The surface this binder covers is a long, ridged stretch of helix on a bacterial OmpH family outer membrane protein. Greasy side chains form a broken strip along it, with arginines, glutamates and amide-bearing residues on either side. A good partner has to satisfy both characters at once. The binder is a 75-residue minibinder whose second and third helices lie along this strip, while its short first helix reaches a nearby loop. The structures and effects described here are all computed: likely, but not verified by any experiment.

Target sequence: MIKKTLIAMIASAAICTGAAAADFKVGVVNPGRVLSESAPAIAAQKKLQSYFKAREDELNRAVRDFRTRAQNFEKNSAAMSESERLKQRQDLAERERDISRRQRALLEERNQRANEESQIILSRANRIIQDLARRQNYDLILQEAVYVNPKIDLTNEVIRQLNSSK

Starting binder sequence: SKLLVLSLFSFPDKRNKIFQIFMQPMDELQDEYDKSIEDAGDDSAKRLDATVKYLEKSLELLQQFSKSLNDISSQ

Folding the sequences together gives this model.
Amino acid sequence: MIKKTLIAMIASAAICTGAAAADFKVGVVNPGRVLSESAPAIAAQKKLQSYFKAREDELNRAVRDFRTRAQNFEKNSAAMSESERLKQRQDLAERERDISRRQRALLEERNQRANEESQIILSRANRIIQDLARRQNYDLILQEAVYVNPKIDLTNEVIRQLNSSK
Amino acid sequence: SKLLVLSLFSFPDKRNKIFQIFMQPMDELQDEYDKSIEDAGDDSAKRLDATVKYLEKSLELLQQFSKSLNDISSQ
């Protein structure tokens, strides 16, 4: 009688312990790694780098051309009429304003396009994460922790699914 | 219901922070240029030298911004 009662208590305790251990499931995803290591992110960044490099090279040529025109004006201005000096100064001022505007616009455009590409990739990653959480019964998925056990780090799986989707 | 995971989008804030970090030196460079033009007065050579330096420094800041964004992508 006592032996059967002790076995039942031990079995009940084991069941309760097992159920408590399965009550809360946590995962971690590193968004920085998603944006730096996923194939869509790398491809988007390469495309942006090439596009903006060409635009930077155009601005570099425009600045060098401006320097040459400014030097030529200084060399020749004493031989110019006042009317010709005024026209040349106005042309140089217009060129400066154009180059300055284009430099600021390129800076702003690059930031805007980089943010847009990141938003697209993070939106896709968020859909993958929510699907993973539903299918594998995650209660919480974090993006930052001091320490992450590799068993709960979902970052590589999210990157893998991003790389395989079209 | 619509409690968005805002933390997952925090990485774009780093890029916006870099953008703002470079916008301040651009504005300071504009102020330096404006002062140089005021100090040069009617001296055409000084005005053009200030203008060339301004355009060259602005291009350098643009290139540094591009390099900073590229470095984030490789980390």
């Amino acid at each position: 009688m006592i032996k059967k009662t002790l076995i039942a208590m031990i079995a009940s305790a084991a069941i309760c312990t097992g159920a408590a251990a399965a009550d809360f499931k946590v995962g971690v995803v590193n968004p920085g790694r998603v944006l730096s290591e996923s194939a869509p992110a790398i491809a988007a960044q390469k495309k942006l780098q090439s596009y903006f490099k060409a635009r930077e090279d155009e601005l570099n040529r425009a600045v060098r051309d401006f320097r040459t025109r400014a030097q030529n004006f200084e060399k020749n201005s004493a031989a110019m009429s006042e009317s010709e000096r005024l026209k040349q100064r106005q042309d140089l001022a217009e060129r400066e304003r154009d180059i300055s505007r284009r430099q600021r616009a390129l800076l702003e455009e690059r930031n805007q396009r980089a943010n847009e590409e990141s938003q697209i990739i993070l939106s896709r990653a968020n859909r993958i994460i929510q699907d993973l959480a539903r299918r594998q019964n995650y209660d919480l998925i974090l993006q930052e922790a001091v320490y992450v056990n590799p068993k709960i780090d979902l970052t590589n799986e999210v990157i893998r699914q991003l790389n395989s989707s079209k | 219901s619509k409690l968005l995971v805002l933390s997952l989008f925090s990485f774009p804030d780093k890029r916006n922070k870099i953008f703002q970090i470079f916008m301040q030196p651009m504005d300071e460079l504009q102020d330096e240029y404006d002062k140089s033009i005021e100090d040069a007065g009617d001296d055409s050579a000084k005005r053009l030298d200030a203008t060339v330096k301004y355009l060259e420094k602005s291009l350098e800041l643009l290139q540094q911004f591009s390099k900073s964004l590229n470095d984030i992508s490789s980390q």

In the starting model, the binder's third helix covers the target's Val63, Phe66, Ala70 and Phe73, and its second helix runs past the target's Leu107 and Asn111. Binder Asp27 pairs with target Arg104, and binder Glu56 with target Arg67. Each round below mutates the parent sequence, meaning the best design so far.

The first round tries Leu59Phe + Gln63Glu on the third helix. Leu59 rests against target Asn60, while Gln63 only grazes target Glu56. The pair is predicted to be binding-neutral, so the parent sequence stays. Phe59 spreads over target Glu56, Leu59 and Asn60, but Glu63 finds no lasting partner. The extra aromatic surface probably adds little beside such mixed, partly polar neighbors.

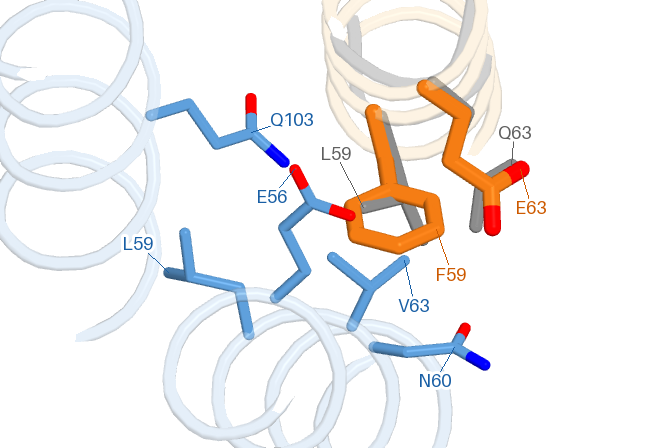
Binder mutations Leu59Phe and Gln63Glu, old side chains gray and new ones orange, with target Glu56, Leu59, Asn60, Val63 and Gln103 in blue. The close-ups each come from a single predicted structure, whose polar contacts are dashed; the text counts only contacts that most of the models share.

Next comes Ser7Gln + Leu55Trp. Ser7 hardly meets target Gln143. Leu55 sits mid-helix against target Val63, Phe66, Glu96 and Ile99, and its backbone hydrogen-bonds to Gln103. Binding to the target is what is examined for this variant, and the predicted result is a large loss relative to the parent sequence, which is kept. The model can't place either new side chain reliably, so the contacts don't explain the drop. Tryptophan's bulk at a spot filled by leucine is a plausible suspect.

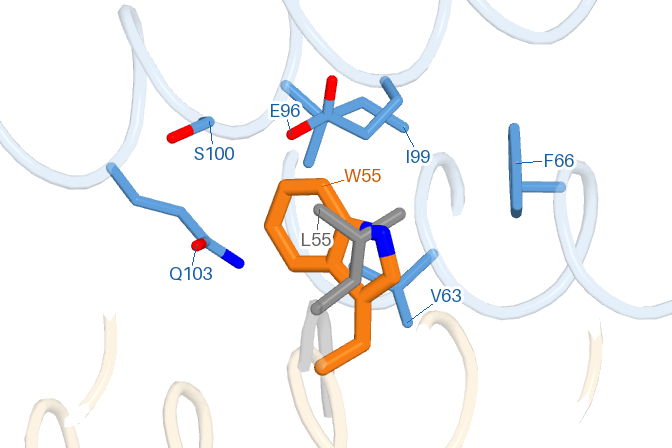
Binder mutation Leu55Trp, with the variant laid onto the parent's pose, near target Val63, Phe66, Glu96, Ile99, Ser100 and Gln103.

The following round pairs Ser44Asp + Leu59Asn. Ser44, near the start of the third helix, hydrogen-bonds to target Glu74; Leu59 still leans on target Asn60. Following Ser44Asp + Leu59Asn, predicted binding to the target is plainly enhanced, and the double mutant becomes the new parent sequence. Asp44 now forms a salt bridge with target Arg89. The Asn59 side chain hydrogen-bonds to target Asn60, Gln103 and the backbone of target Leu59. Polar groups likely suit these polar neighbors, though the round can't say which mutation matters more.

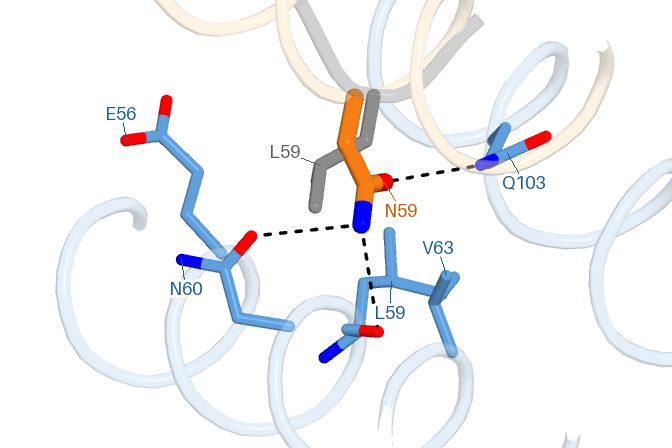
Binder mutation Leu59Asn, with target Glu56, Leu59, Asn60, Val63 and Gln103.

Four mutations arrive together next: Leu6Glu + Arg15Leu + Leu62Ile + Phe65Tyr. Leu6 makes only glancing contacts around the target's loop. Arg15 touches target Ala114 and hydrogen-bonds to Ser118. Leu62 lies on target Gln103 and Leu107, and Phe65 on Leu107, Arg110 and Asn111. Checked in silico, the combination looks like a clear binder upgrade, and it becomes the parent sequence. Leu15 rests on target Ala114 and Asn115, Ile62 adds contact with Glu56, and Glu6 stays loosely placed. Tyr65 remains on Leu107 and Arg110 while its side chain hydrogen-bonds to the backbone of Asn111. A tyrosine can offer both ring and hydroxyl here, which may help, but the credit belongs to the group.

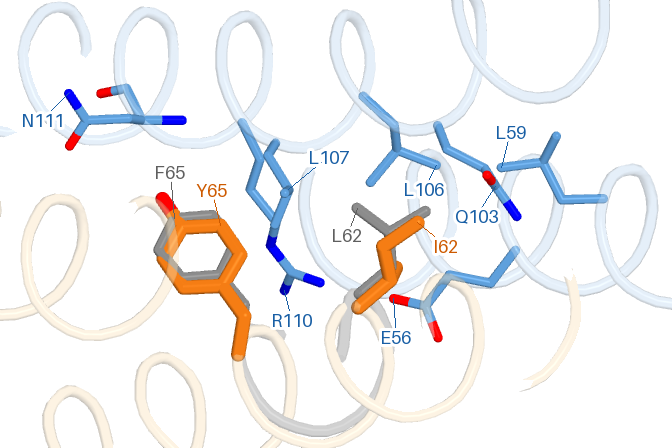
Binder mutations Leu62Ile and Phe65Tyr, with target Glu56, Leu59, Gln103, Leu106, Leu107, Arg110 and Asn111.

Now Glu6Asn + Val52Ile. Glu6 barely reaches target Gln119; Val52 lies against target Phe66 and Arg67. Logged Glu6Asn + Val52Ile. Predicted affinity for the target: maintained, with the parent sequence unchanged. Asn6 has no steady contact, and Ile52 touches the same two residues as before. The similar size and greasiness of valine and isoleucine probably explain the tie.

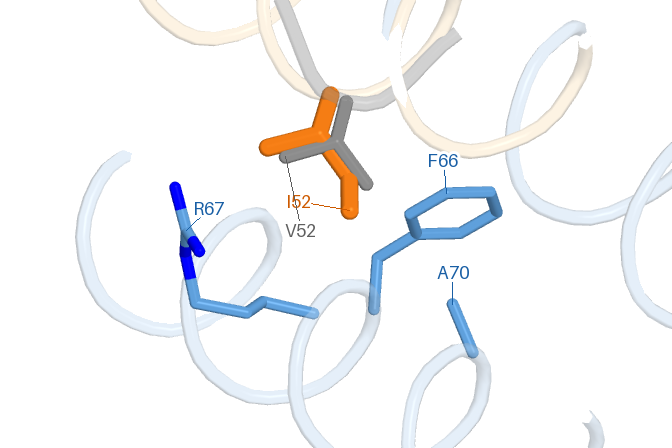
Binder mutation Val52Ile, with target Phe66, Arg67 and Ala70.

The next combination is Pro12Leu + Tyr33Arg + Asp44Trp + Leu55Trp. Pro12 only brushes the target, Tyr33 covers target Glu96, Asp44 holds its salt bridge with Arg89, and Leu55 fills its usual spot. The set is predicted to be a heavy loss for binding, and the parent sequence stands. There are gains: Leu12 settles on target Ser118, Gln119 and Leu122, and Arg33 forms a salt bridge with Glu96. But Trp44 gives up the charge pairing with Arg89, Trp55 loses Phe66 and Glu96, and the whole pose shifts. The bulky residue at 55 may be forcing that shift, though four mutations share the blame.

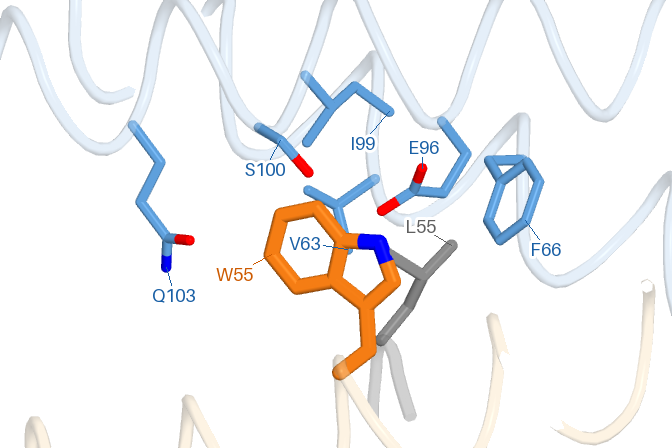
Binder mutation Leu55Trp, with target Val63, Phe66, Glu96, Ile99, Ser100 and Gln103.

Then Val5Phe + Asp27Asn + Leu55Tyr + Glu56Asp. Val5 touches target Leu122 and Asn126, Asp27 and Glu56 hold salt bridges with Arg104 and Arg67, and Leu55 is as before. Binding to the target is examined again, and the predicted result is a large loss relative to the parent sequence, which carries on. Phe5 loses its footing. Asn27 keeps only a hydrogen bond to Arg104, as expected for a side chain without charge, while Asp56 retains its salt bridge. Tyr55 reaches target Leu59 and Asn60 but leaves Phe66, Glu96 and Ser100. No single mutation can be blamed.

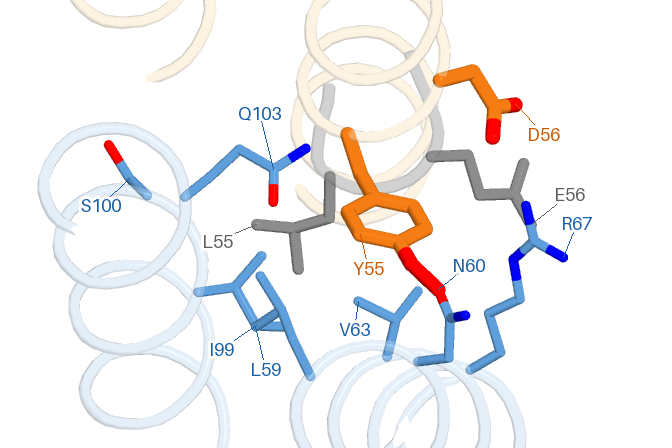
Binder mutations Leu55Tyr and Glu56Asp, with target Leu59, Asn60, Val63, Arg67, Ile99, Ser100 and Gln103.

Pro12Tyr + Leu55Tyr is a smaller set, changing the lightly engaged Pro12 and the well-buried Leu55. Following these mutations, predicted binding to the target is plainly reduced, and the parent sequence remains. Tyr12 finds target Asn115. Tyr55 keeps most of leucine's neighbors but loses Phe66, and the pose moves. A larger, more polar side chain probably fits this greasy site less well.

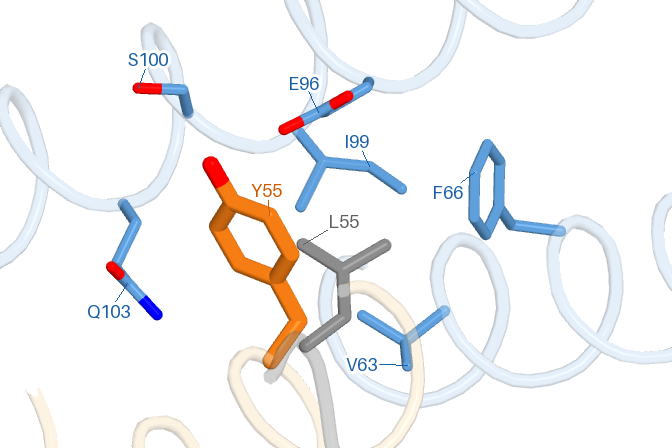
Binder mutation Leu55Tyr, with target Val63, Phe66, Glu96, Ile99, Ser100 and Gln103.

Another round brings Ala45Arg + Leu48Arg + Ser66Gln + Asn70Thr. Ala45 grazes target Glu74, and Leu48 covers Ala70, Phe73, Glu74 and Leu92. Ser66 hydrogen-bonds to Glu56 and Arg110, Asn70 to Gln49 and Arg110. Checked in silico, the set looks like a wash, so the parent sequence is retained. Arg48 swaps greasy contact with Phe73 and Leu92 for a salt bridge to Glu74, which Arg45 also touches. Gln66 adds a bond to the backbone of target Phe52, while Thr70 loses Arg110. Opposite charges near Glu74 may offset the lost greasy contact.

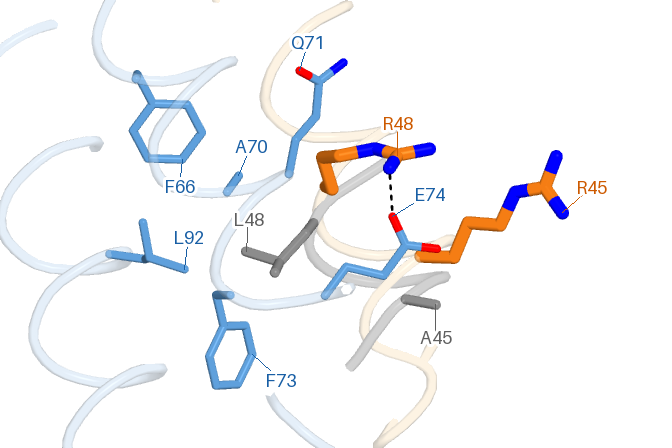
Binder mutations Leu48Arg and Ala45Arg, with target Phe66, Ala70, Gln71, Phe73, Glu74 and Leu92.

On the second helix, Asn16Thr + Met26Asp changes a hydrogen bond to target Asn115 and a greasy contact with Leu107. Logged Asn16Thr + Met26Asp. Predicted affinity for the target: worsened, and the parent sequence is kept. Neither new residue holds a steady contact, and neighboring Asp27 loses its salt bridge with Arg104. A charged aspartate is probably a poor match for Leu107, though threonine's share is unknown.

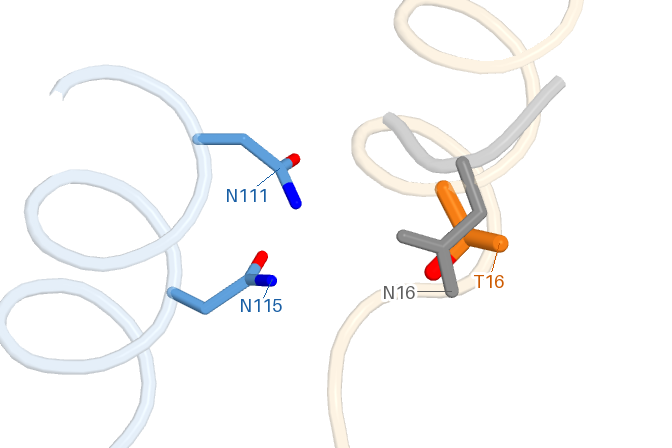
Binder mutation Asn16Thr, with target Asn111 and Asn115.

Leu55Phe + Glu56Lys + Tyr65Met + Ser73Thr follows, altering the central leucine, the Arg67 salt bridge, the tyrosine over Leu107 and Arg110, and a serine beside target Gln45. The set is predicted to be a severe loss for binding, leaving the parent sequence in place. Phe55 loses Ser100 and the backbone bond to Gln103, Met65 keeps only Leu107, and Thr73 gains a hydrogen bond to Gln45. Lys56 has no steady contact, plausibly because its positive charge is repelled by Arg67.

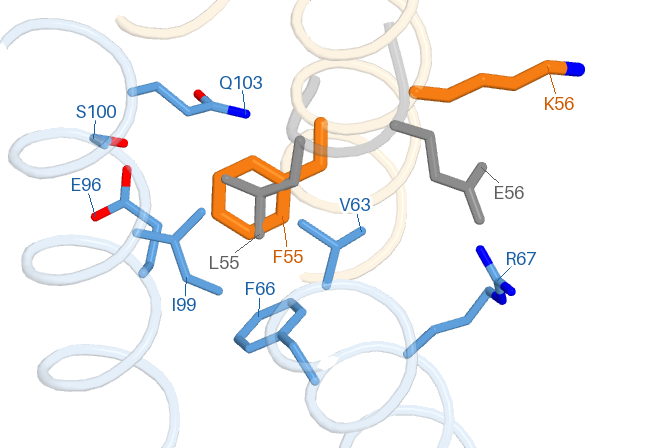
Binder mutations Leu55Phe and Glu56Lys, with target Val63, Phe66, Arg67, Glu96, Ile99, Ser100 and Gln103.

Phe11Met + Glu56Met revisits that salt bridge, along with Phe11, which touches target Leu35 and Ser118. Binding to the target is examined, and the predicted result is parity with the parent sequence, which stays. Met11 keeps Leu35 but not Ser118, and Met56 only skims Val63 and Arg67. The salt bridge from 56 may therefore contribute little overall, perhaps because a greasy methionine can partly compensate.

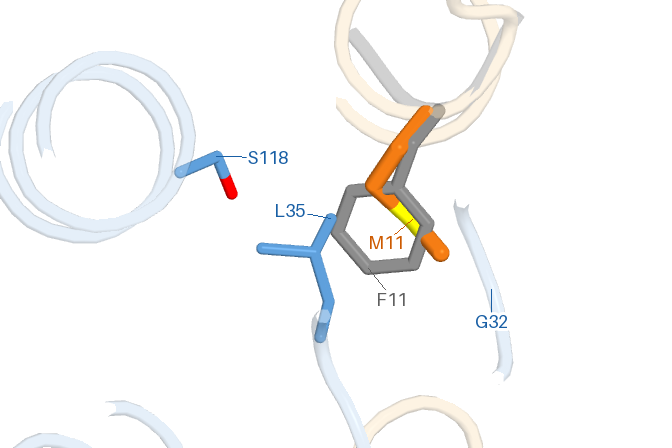
Binder mutation Phe11Met, with target Gly32, Leu35 and Ser118.

Glu6Gln + Leu15Asn + Met23Ile + Ala45Lys touches four places: the loose Glu6, Leu15 on target Ala114 and Asn115, Met23 on Arg104 and Leu107, and Ala45 near Glu74. Following these mutations, predicted binding to the target is unaltered, and so is the parent sequence. Asn15 hydrogen-bonds to Asn115, Lys45 leans on Glu74, Ile23 makes weaker contact and Gln6 none. The new polar contacts probably balance the lost greasy ones.

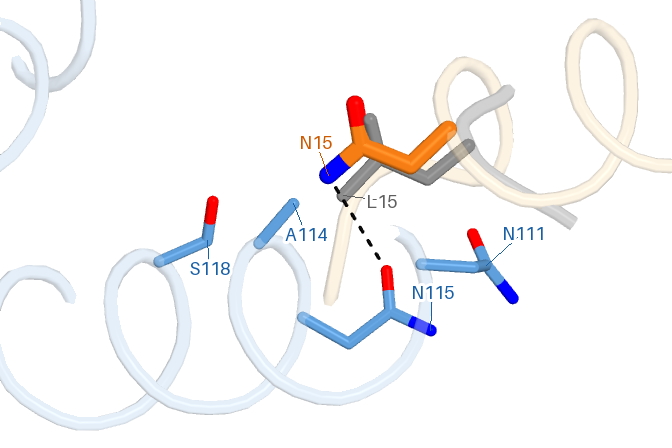
Binder mutation Leu15Asn, with target Asn111, Ala114, Asn115 and Ser118.

Val52Phe + Leu55Ser returns to the third helix, where Val52 meets Phe66 and Arg67 and Leu55 anchors the middle. Checked in silico, it looks like a steep binder downgrade, and the parent sequence holds. Phe52 loses Phe66, and Ser55 barely reaches Val63 and Arg67. Serine is probably too small and polar to cover this greasy patch.

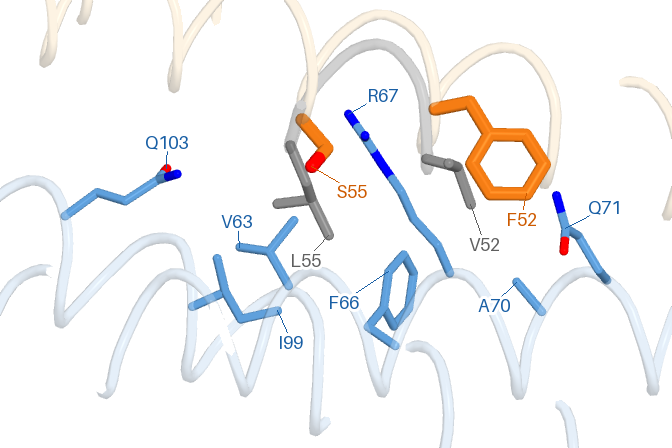
Binder mutations Leu55Ser and Val52Phe, with target Phe66, Arg67, Val63, Ala70, Gln71, Ile99 and Gln103.

Phe9Glu + Ser73Ala changes a loop phenylalanine on target Pro31, Leu122 and Gln143, and the serine by Gln45. Logged Phe9Glu + Ser73Ala. Predicted affinity for the target: maintained, with no change of parent sequence. Glu9 makes no steady contact, while Ala73 still rests on Gln45. The contacts don't explain why losing Phe9 costs so little.

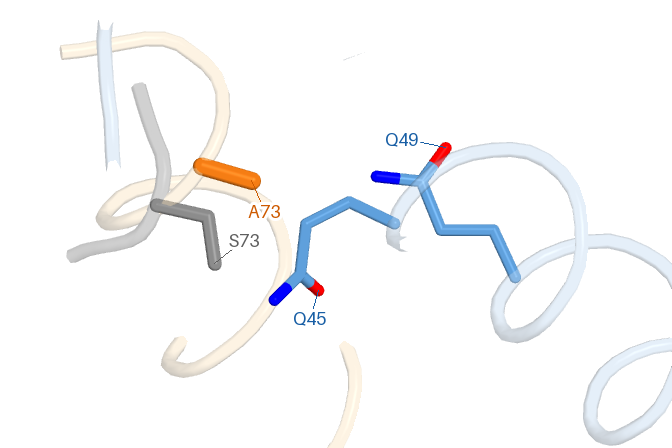
Binder mutation Ser73Ala, with target Gln45 and Gln49.

Ser1Thr + Phe9Thr + Thr51Trp + Tyr65Glu combines two changes near the first helix with two on the third, where Thr51 touches Phe66 and Glu96 and Tyr65 covers Leu107 and Arg110. The set is predicted to be a plain loss for binding, and the parent sequence continues. Trp51 adds Leu92 and Ala93; Thr1 and Thr9 stay loose. Glu65 forms a salt bridge with Arg110 but leaves Leu107, a greasy neighbor that a charged side chain likely serves poorly.

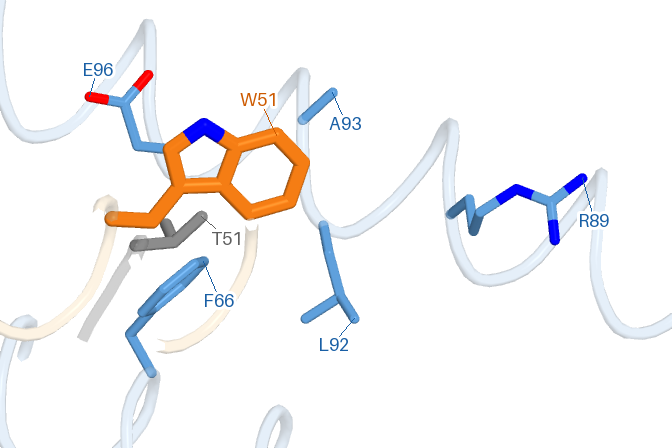
Binder mutation Thr51Trp, with target Phe66, Arg89, Leu92, Ala93 and Glu96.

Finally, Phe19Thr + Leu55Phe + Tyr65Glu + Asn70Leu. Phe19 covers target Leu107, Glu108 and Asn111; Asn70 hydrogen-bonds to Gln49 and Arg110; Leu55 and Tyr65 are as before. Binding to the target is examined, and the predicted result is a large loss relative to the parent sequence. Thr19 touches nothing steadily, Glu65 keeps only Arg110, and Leu70 moves to target Ala44. Phe55 even retains the backbone bond to Gln103. Losing the aromatic ring at 19 probably hurts, but the pose shifts and the causes can't be separated.

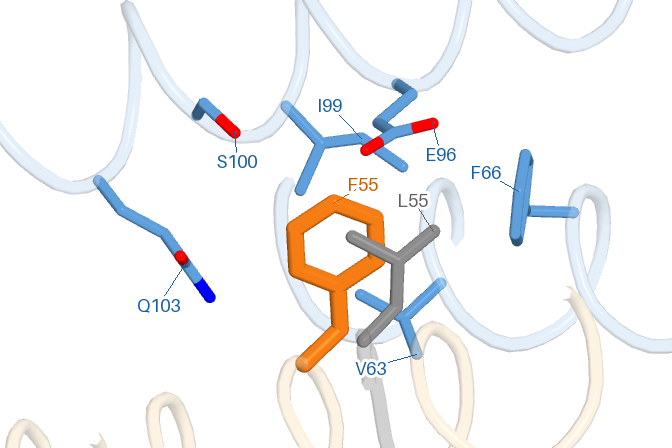
Binder mutation Leu55Phe, with target Val63, Phe66, Glu96, Ile99, Ser100 and Gln103.

The best design overall is therefore the parent sequence carrying Leu6Glu, Arg15Leu, Ser44Asp, Leu59Asn, Leu62Ile and Phe65Tyr, predicted to bind far better than the start.

Final binder sequence: SKLLVESLFSFPDKLNKIFQIFMQPMDELQDEYDKSIEDAGDDDAKRLDATVKYLEKSNELIQQYSKSLNDISSQ

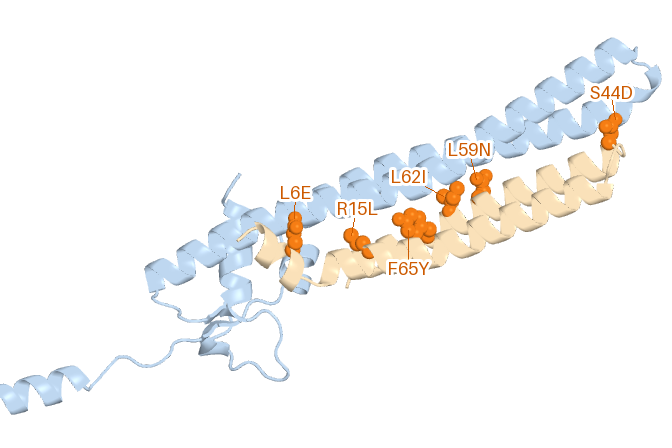
The whole final complex, target pale blue and binder pale orange, with the side chains that differ from the start as orange spheres.

What the predictions favor is a greasy third-helix core with polar residues matched around it. Position 55 is the clearest case: leucine stays, since every round replacing it with tryptophan, tyrosine, phenylalanine or serine loses, although always alongside other mutations. Position 52 tolerates valine or isoleucine. Aspartate at 44, facing Arg89, and asparagine at 59, among polar groups, look favorable as a pair. Tyrosine at 65 belongs to a winning set, and the rounds that replace it with methionine or glutamate do worse.

On the second helix, an aromatic at 19, a greasy residue at 26 and an acid at 27 seem sensible to keep, on evidence blurred by companion mutations. Positions 6, 15 and 45 look forgiving, and 56 accepts methionine, though lysine opposite Arg67 is best avoided. Above all, avoid bulky or polar replacements at 55, and don't count contacts alone: several variants gain new ones and are still predicted to bind worse.